# Designing a nanobody against a Sphingomonas PIN domain nuclease

The target was the PIN domain nuclease of a Sphingomonas toxin-antitoxin system.

Target sequence: MKLLIDTHVAIWWALGNEKLSLQGRALIGDPGNDISVSIATLWEIAVKNALQRSEPIGVSVDTAARLMDEAGFDVLAIERRHLLAIERLPLHHRDPFDRMLVAQAAVDGYRLVTHDRALAAYGDHVLLV

Starting nanobody, numbered sequentially: QVQLVESGGGLVQPGGRLRLSCAASGFTFSLYLMQWYRQSPGTERELVAAIAVKRDLTDYGDSVKGRFTISRDNAKTTVYLEMNSLKPEDTATYYCSALDGEDSYWGRGTQVTVSS

In silico complex, binder last:
């Protein structure tokens, strides 16, 4: 399967953190699955660090990118087709980073792997872990 | 209860060496990204070094590459920062940080002063 993973899932896998469910670990660890992370994940980290300068998230964009590279994840760019799709997404969820992930997954034929139960409203291509 | 306690700071001459320690407790040490940040008065906190404990993956800020080394002792749940070839611009409060991808924790910091 082609899997797109969200920010929390990507970091939990990279750190080996058991907050990632057994199902999530099985999906990402299966060599038959192609694992990707969106550039929107790195963008989210950058934005949140810039907004919370006195108490940053604790991971830099460069550190996060290196963790994902070490994990062997492909990084998906944002393209015009994704932007067009996000305009048409139902307003089940308001977080622009999560909406981008949903749009990229739908347009490019990925299953979105997420811990966020609110995203399940977008359909069967969302895998809750 | 999560605690991060830094030690090893002090006054040192340019070109000198220091070793900082961060004793960690209250969480599963191996599941965290451990980091050193620093901050001078009037500036933002700057990443100095990071180690993803389980993967033994390290990263460094550009201004300290080749001079500083991060390491850990899993049995003591302690992270170290070896600082060599210290410069006046390394003067700062150094903070230990722990991150699991969702929660972050910070120590109170230890002062490093480099002056001639």
């Amino acid at each position: 399967m082609k899997l797109l993973i969200d920010t929390h899932v990507a970091i939990w896998w990279a750190l080996g953190n058991e907050k990632l469910s057994l199902q999530g670990r099985a999906l990402i660890g299966d060599p038959g699955n192609d694992i990707s992370v969106s550039i929107a994940t790195l963008w989210e980290i950058a934005v949140k660090n810039a907004l919370q300068r006195s108490e940053p998230i604790g991971v830099s964009v460069d550190t996060a990118a290196r963790l994902m590279d070490e994990a062997g994840f492909d990084v998906l760019a944002i393209e015009r087709r994704h932007l067009l799709a996000i305009e048409r997404l139902p307003l089940h969820h308001r977080d622009p980073f999560d909406r981008m992930l949903v749009a990229q997954a739908a347009v490019d034929g990925y299953r979105l792997v997420t811990h966020d139960r609110a995203l399940a409203a977008y359909g069967d291509h969302v895998l809750l872990v | 209860q999560v605690q991060l306690v830094e030690s090893g700071g002090g006054l040192v001459q340019p070109g000198g060496r220091l070793r900082l320690s961060c004793a960690a407790s209250g969480f599963t040490f191996s599941l965290y990204l451990m980091q050193w940040y620093r901050q001078s008065p009037g500036t933002e906190r700057e990443l100095v070094a990071a180690i993803a404990v389980k993967r033994d993956l390290t990263d460094y800020g550009d201004s300290v590459k080749g001079r500083f080394t991060i390491s850990r002792d899993n049995a003591k749940t302690t992270v170290y920062l070896e600082m060599n070839s210290l410069k006046p611009e390394d003067t700062a409060t150094y903070y230990c940080s722990a991150l699991d991808g969702e929660d972050s924790y910070w120590g109170r910091g230890t002062q490093v002063t480099v002056s001639s």

All structures and binding effects described here, however plausible, were computed rather than measured.

## CDR2 and CDR1

Trial 1 made the mutation A52R in CDR2. The starting nanobody had no reliable pose, so Ala52 had no assignable contacts. What A52R did was reduce predicted binding, and it was dropped. The variant also lacked a reliable pose, leaving the cause unclear.

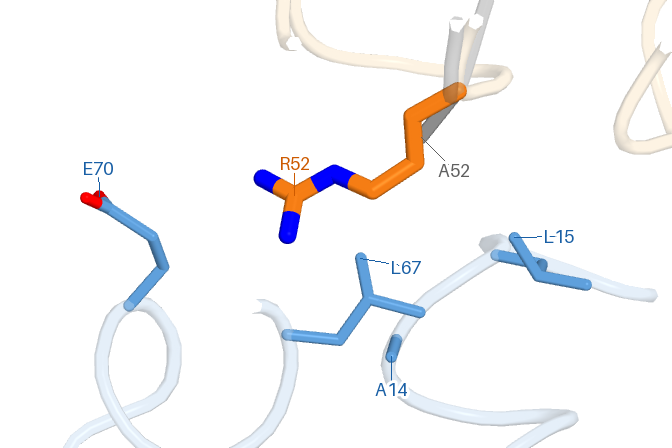
A52R near target Ala14, Leu15, Leu67 and Glu70, with the old side chain gray, the new one orange and target residues blue. Here and below, any dashes link polar atoms that lie close in one sampled model; the text goes by what most predictions agree on, which may be fewer bonds.

Trial 2 made L31G in CDR1, where Leu31 likewise had no defined partners. With L31G, predicted binding improved, and this became the working design. A pose emerged in which the Gly31 backbone hydrogen-bonded to target Asn17. Removing the side chain probably let CDR1 approach that target loop.

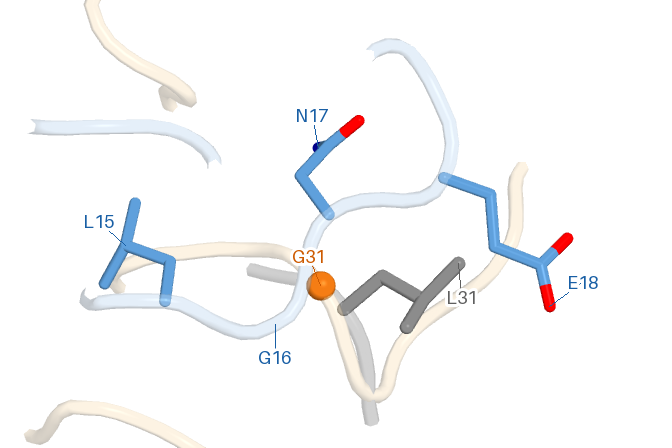
L31G beside target Leu15, Gly16, Asn17 and Glu18.

## The edges of the interface

Trial 3 combined R55H/D100S/S104L. In CDR2, Arg55 had hydrogen-bonded to the backbone of target Trp13 and Ala14 and packed against Ala14 and Glu70. In CDR3, Asp100 had bonded through its backbone to target Trp12 and formed a salt bridge with Lys19, while Ser104 had no lasting partner. With these mutations in place, predicted binding was weaker, and they were discarded. His55 retained only Ala14, Ser100 kept Trp12 and bonded to Asn17, and Leu104 met Gly58. Target Lys19 lost its salt bridges to binder positions 100 and 102, a possible cause, though no mutation was isolated.

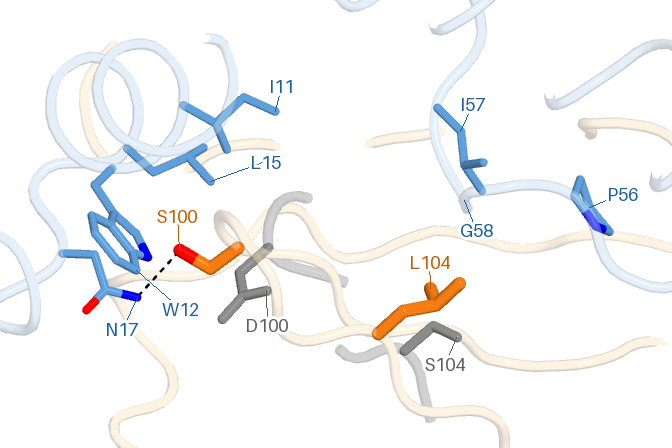
D100S/S104L with target Trp12, Asn17, Pro56 and Gly58.

Trial 4 tested S30K/Q35N/E102F. In CDR1, Ser30 had grazed target Leu15 and Gln35 had grazed Gly58; in CDR3, Glu102 had lain against target Trp12 and paired with Lys19. The variant was predicted to match the working design and was not adopted. Lys30 stayed peripheral, Asn35 bonded to the Gly58 backbone, and Phe102 reached a patch including target Thr7, His8, Ile45 and Ile57. Lost salt bridges from binder positions 102 and 103 to Lys19 may have offset that packing.

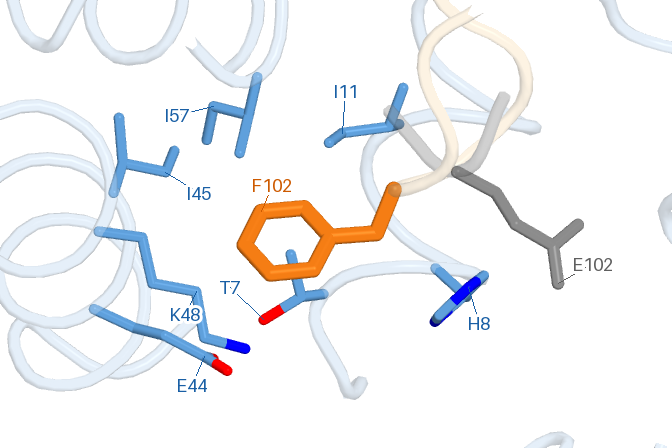
E102F with target Thr7, His8, Glu44, Ile45, Lys48 and Ile57.

Trial 5 made R55Y alone, replacing the arginine that touched target Trp13, Ala14 and Glu70. Its effect was to boost predicted binding, and it was carried forward. Tyr55 packed against target Ala14, Glu70 and Ala71, while binder Lys54 gained a bond to the Trp13 backbone and Gly101 one to His8. An uncharged ring probably suited these alanine-bearing helical surfaces better than arginine.

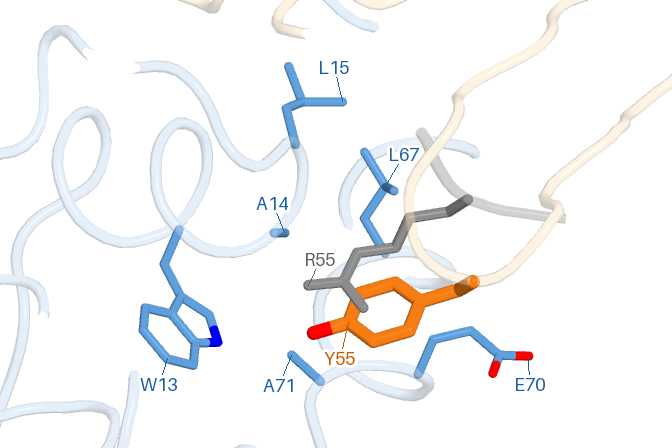
R55Y among target Trp13, Ala14, Glu70 and Ala71.

Trial 6 made S30T, at the serine that only brushed target Leu15. With S30T, predicted binding held steady, and serine was retained. Threonine made equally little contact, so its extra methyl group apparently had nothing to pack against.

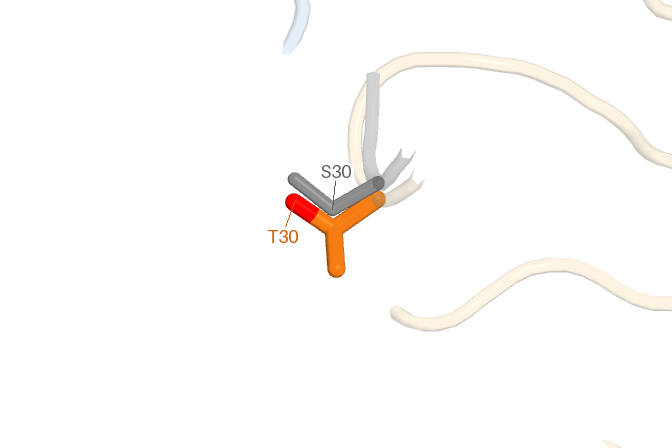
S30T, with no target residue close enough to be drawn.

Trial 7 made G31N, at the glycine whose backbone bonded to target Asn17. With G31N in place, predicted binding was much weaker, so glycine stayed. Asn31 kept the bond and added packing on target Gly16 and Asn17, but binder Gly101 lost its bond to His8. The larger residue may have crowded the target loop and shifted the nanobody.

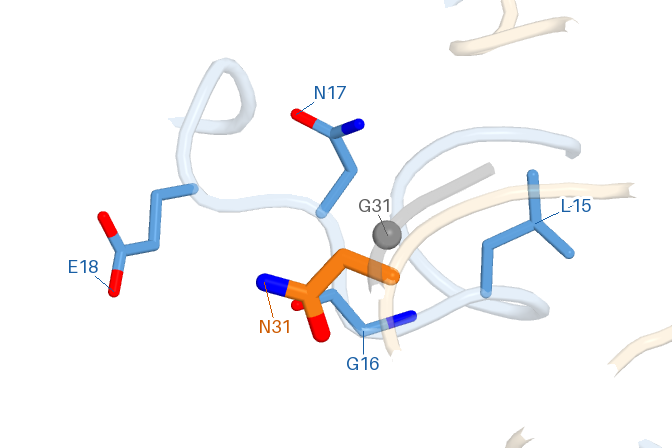
G31N beside target Gly16 and Asn17.

## The helical face and neighboring loops

Trial 8 paired L57E/D100E. Leu57 in CDR2 had rested on target Arg66 and Leu67, and Asp100 had engaged Trp12, Asn17 and Lys19. The working design was predicted to be by far the better binder and was kept. The variant had no dependable pose. A charge against target Leu67 or an overlong acid at position 100 could each have been responsible.

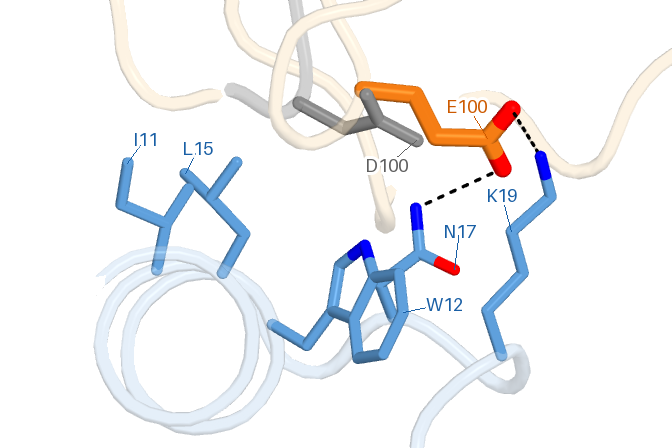
D100E with target Trp12, Asn17 and Lys19.

Trial 9 combined G31V/L33W/E102L. Gly31 had bonded to target Asn17, Leu33 in CDR1 had packed against Leu15, Val59 and Thr63, and Glu102 had contacted Trp12 and Lys19. Together, the mutations sharply reduced predicted binding and were rejected. No reliable pose remained. Extra bulk in CDR1 and the lost charge were both plausible causes.

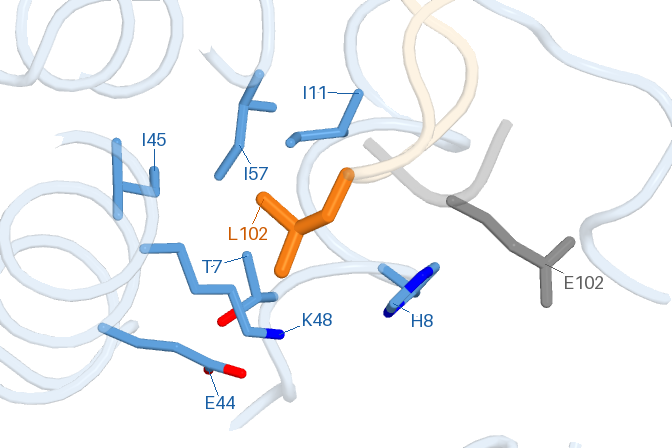
E102L with target Thr7, His8, Ile11, Ile45 and Ile57.

Trial 10 made L99P in CDR3, where leucine had packed against target Gly58 and Val59. With L99P, predicted binding weakened greatly, and leucine stayed. The pose became uncertain. Proline has a short reach and restricts the backbone, so it may have both removed packing and distorted CDR3.

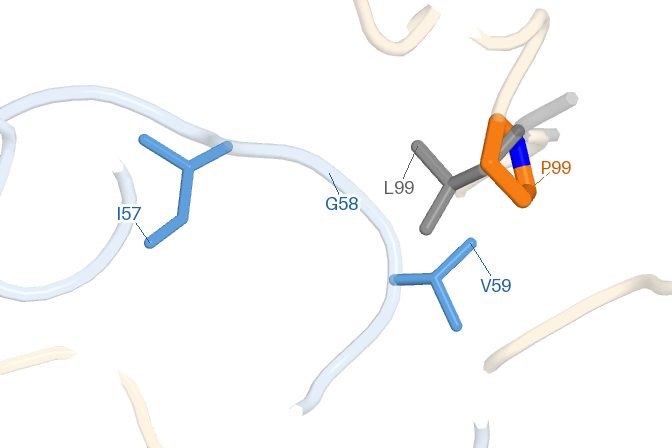
L99P, laid onto the earlier design's pose, beside target Ile57, Gly58 and Val59.

Trial 11 tested K54V/L57I/D100I. Lys54 in CDR2 had bonded to the target's Trp13 backbone and lain along Ala14 and Leu15. Leu57 had touched target Arg66 and Leu67, and Asp100 had engaged Trp12, Asn17 and Lys19. With these mutations in place, predicted binding was far weaker, and none was kept. The model gave no trustworthy pose. Valine and isoleucine cannot form side-chain hydrogen bonds or salt bridges, which may have mattered at positions 54 and 100.

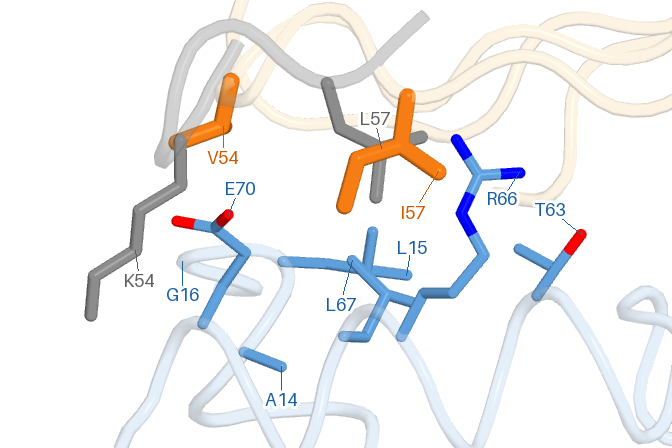
K54V/L57I with target Ala14, Leu15, Arg66 and Leu67.

Trial 12 made L33G, at the leucine contacting target Leu15, Val59 and Thr63. The working design was predicted to outperform this variant by a wide margin and remained unchanged. Again the pose was lost. Leu33 probably filled a largely hydrophobic space that glycine left empty.

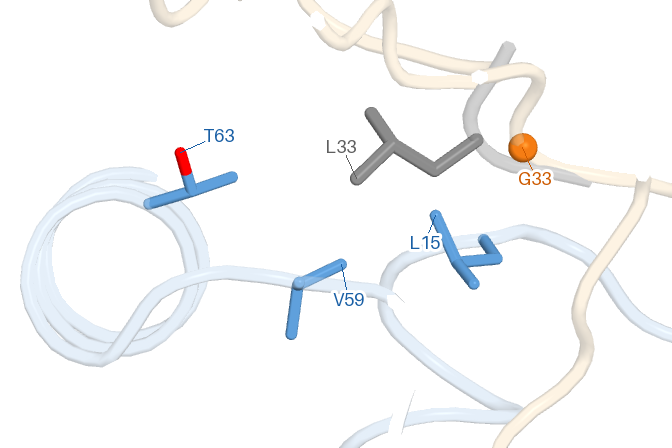
L33G facing target Leu15, Val59 and Thr63.

## CDR3 and its surroundings

Trial 13 paired L99W/G101I. Leu99 had touched target Gly58 and Val59, and Gly101 had offered only a backbone bond to His8. What the pair did was boost predicted binding greatly, and both mutations entered the working design. Trp99 kept leucine's partners and reached target Ile11, while Ile101 packed against Thr7, His8, Ile11 and Trp12. Binder Tyr32 also bonded to target Lys19, and Gln35 to the Gly58 backbone. Burying more nonpolar helical surface probably drove the gain, though neither mutation was tested alone.

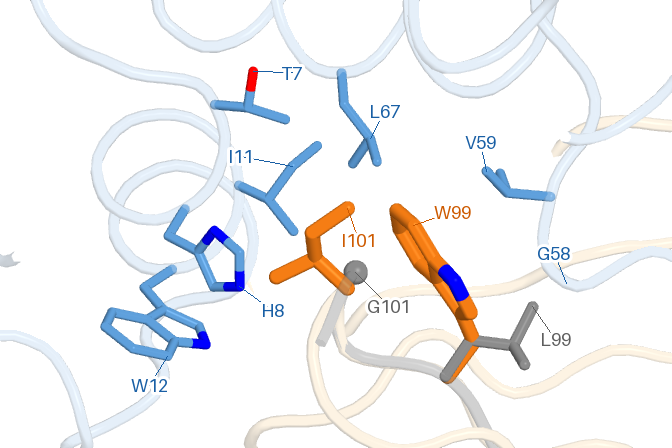
L99W/G101I with target Thr7, His8, Ile11, Trp12, Gly58 and Val59.

Trial 14 made D100P, at the aspartate that hydrogen-bonded to target Trp12 and Asn17 and paired with Lys19. With D100P, predicted binding fell steeply, so aspartate was retained. Pro100 kept the backbone bond to Trp12 and touched Lys19, but the Asn17 bond and salt bridge disappeared. Those polar contacts were probably important, although proline's rigidity may also have contributed.

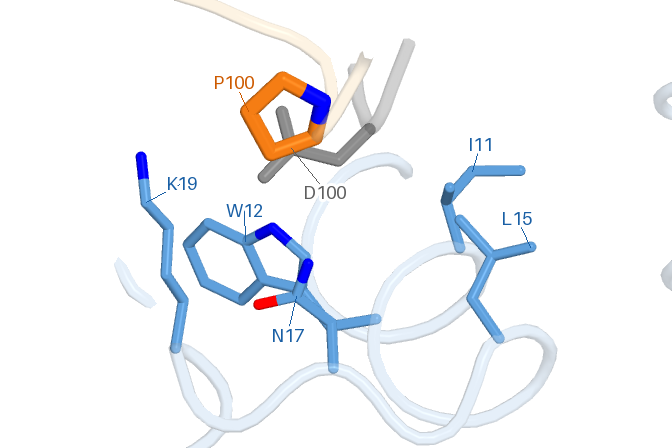
D100P with target Trp12, Asn17 and Lys19.

Trial 15 made D103P, replacing another salt-bridge partner of target Lys19. With D103P in place, predicted binding was weaker, and it was dropped. Pro103 made no lasting contact, and binder Tyr32 also lost its bond to Lys19. The lysine seemed to favor several polar partners at once.

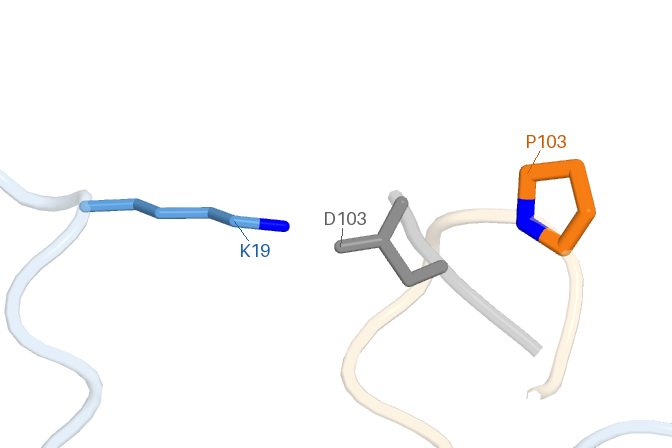
D103P near target Lys19.

Trial 16 paired S30G/G31A in neighboring CDR1, where Ser30 had skimmed target Leu15 and Gly31 had bonded to Asn17. The variant was predicted to bind about as well as the working design, which was kept. Gly30 remained marginal, and Ala31 preserved the backbone bond while packing against Asn17. A methyl group apparently fitted where larger side chains had not, at least alongside Gly30.

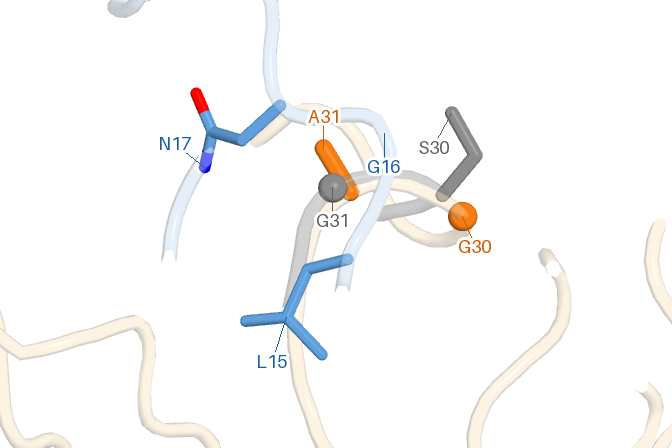
S30G/G31A beside target Leu15, Gly16 and Asn17.

Trial 17 made E102W, at the glutamate that lay against target Trp12 and paired with Lys19. The mutation reduced predicted binding and was discarded. Trp102 packed against target His8, Trp12 and Lys19 but could not form the salt bridge. Here, the added packing evidently fell short of replacing the charge.

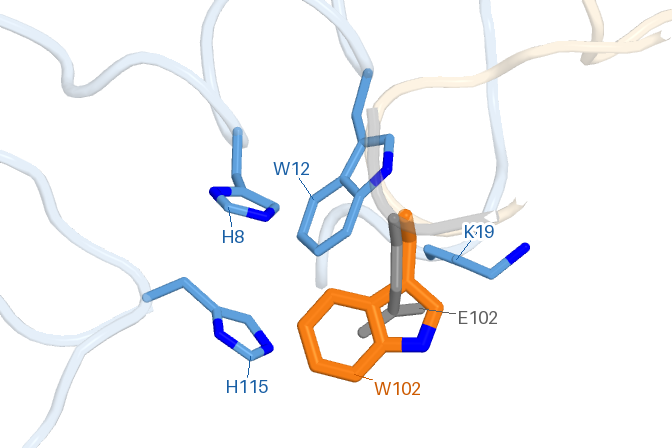
E102W with target His8, Trp12 and Lys19.

Trial 18 combined Y55V/D59N/S104N. Tyr55 had bonded to target Trp13 and packed against Ala14, Glu70 and Ala71. Asp59 in CDR2 had bonded to target Thr63 and formed a salt bridge with Arg66, while Ser104 had barely reached Gly58. With these mutations, predicted binding improved, and all were adopted. Val55 kept tyrosine's packing partners, Asn59 hydrogen-bonded to target Asp62, Thr63 and Arg66, and Asn104 bonded to the Pro56 backbone. An amide both donates and accepts hydrogen bonds, which may suit the mixed charges facing position 59, but the individual contributions were not separated.

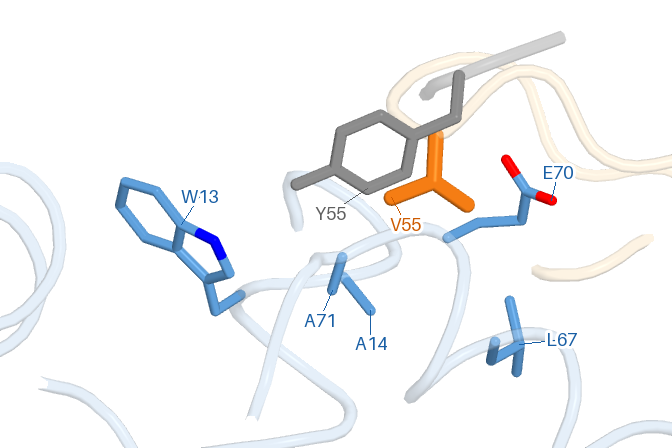
Y55V with target Trp13, Ala14, Glu70 and Ala71.

## What the target asks of a binder

The best design overall carried L31G/Y55V/D59N/L99W/G101I/S104N, with position 55 having begun as arginine. It had a confidently modelled interface and was predicted to bind far better than the starting nanobody.

Final sequence: QVQLVESGGGLVQPGGRLRLSCAASGFTFSGYLMQWYRQSPGTERELVAAIAVKVDLTNYGDSVKGRFTISRDNAKTTVYLEMNSLKPEDTATYYCSAWDIEDNYWGRGTQVTVSS

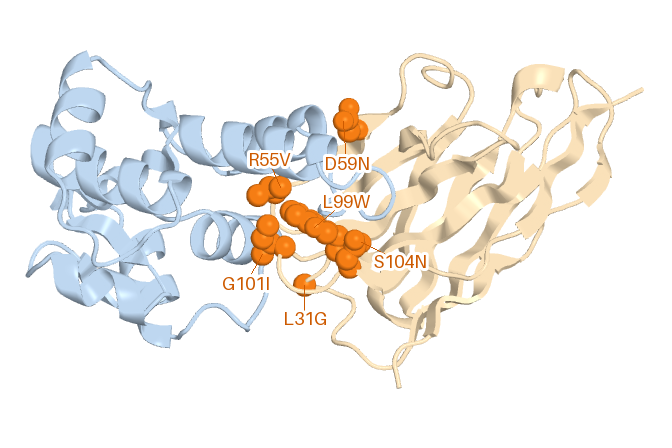
The final complex, with the target pale blue, the binder pale orange and side chains that differ from the start as orange spheres.

The predictions favored a hydrophobic center: binder Trp99 and Ile101 around target Ile11, Leu33 against Leu15, and Leu57 against Leu67. Position 55 did well with tyrosine or valine over target Ala14 and Ala71. Around this center, they favored binder Asp100, Glu102 and Asp103 facing target Lys19, with Lys54 bonding to the Trp13 backbone. Asparagines at 59 and 104 added hydrogen bonds, although their support came only from a combined trial.

Position 31 needed to be small, glycine or perhaps alanine, for its backbone to meet target Asn17 without crowding, whereas position 30 appeared tolerant. The predictions argued against enlarging residue 31 further, removing the Leu33 side chain, placing proline at 99, 100 or 103, and trading the acids around target Lys19 for extra packing.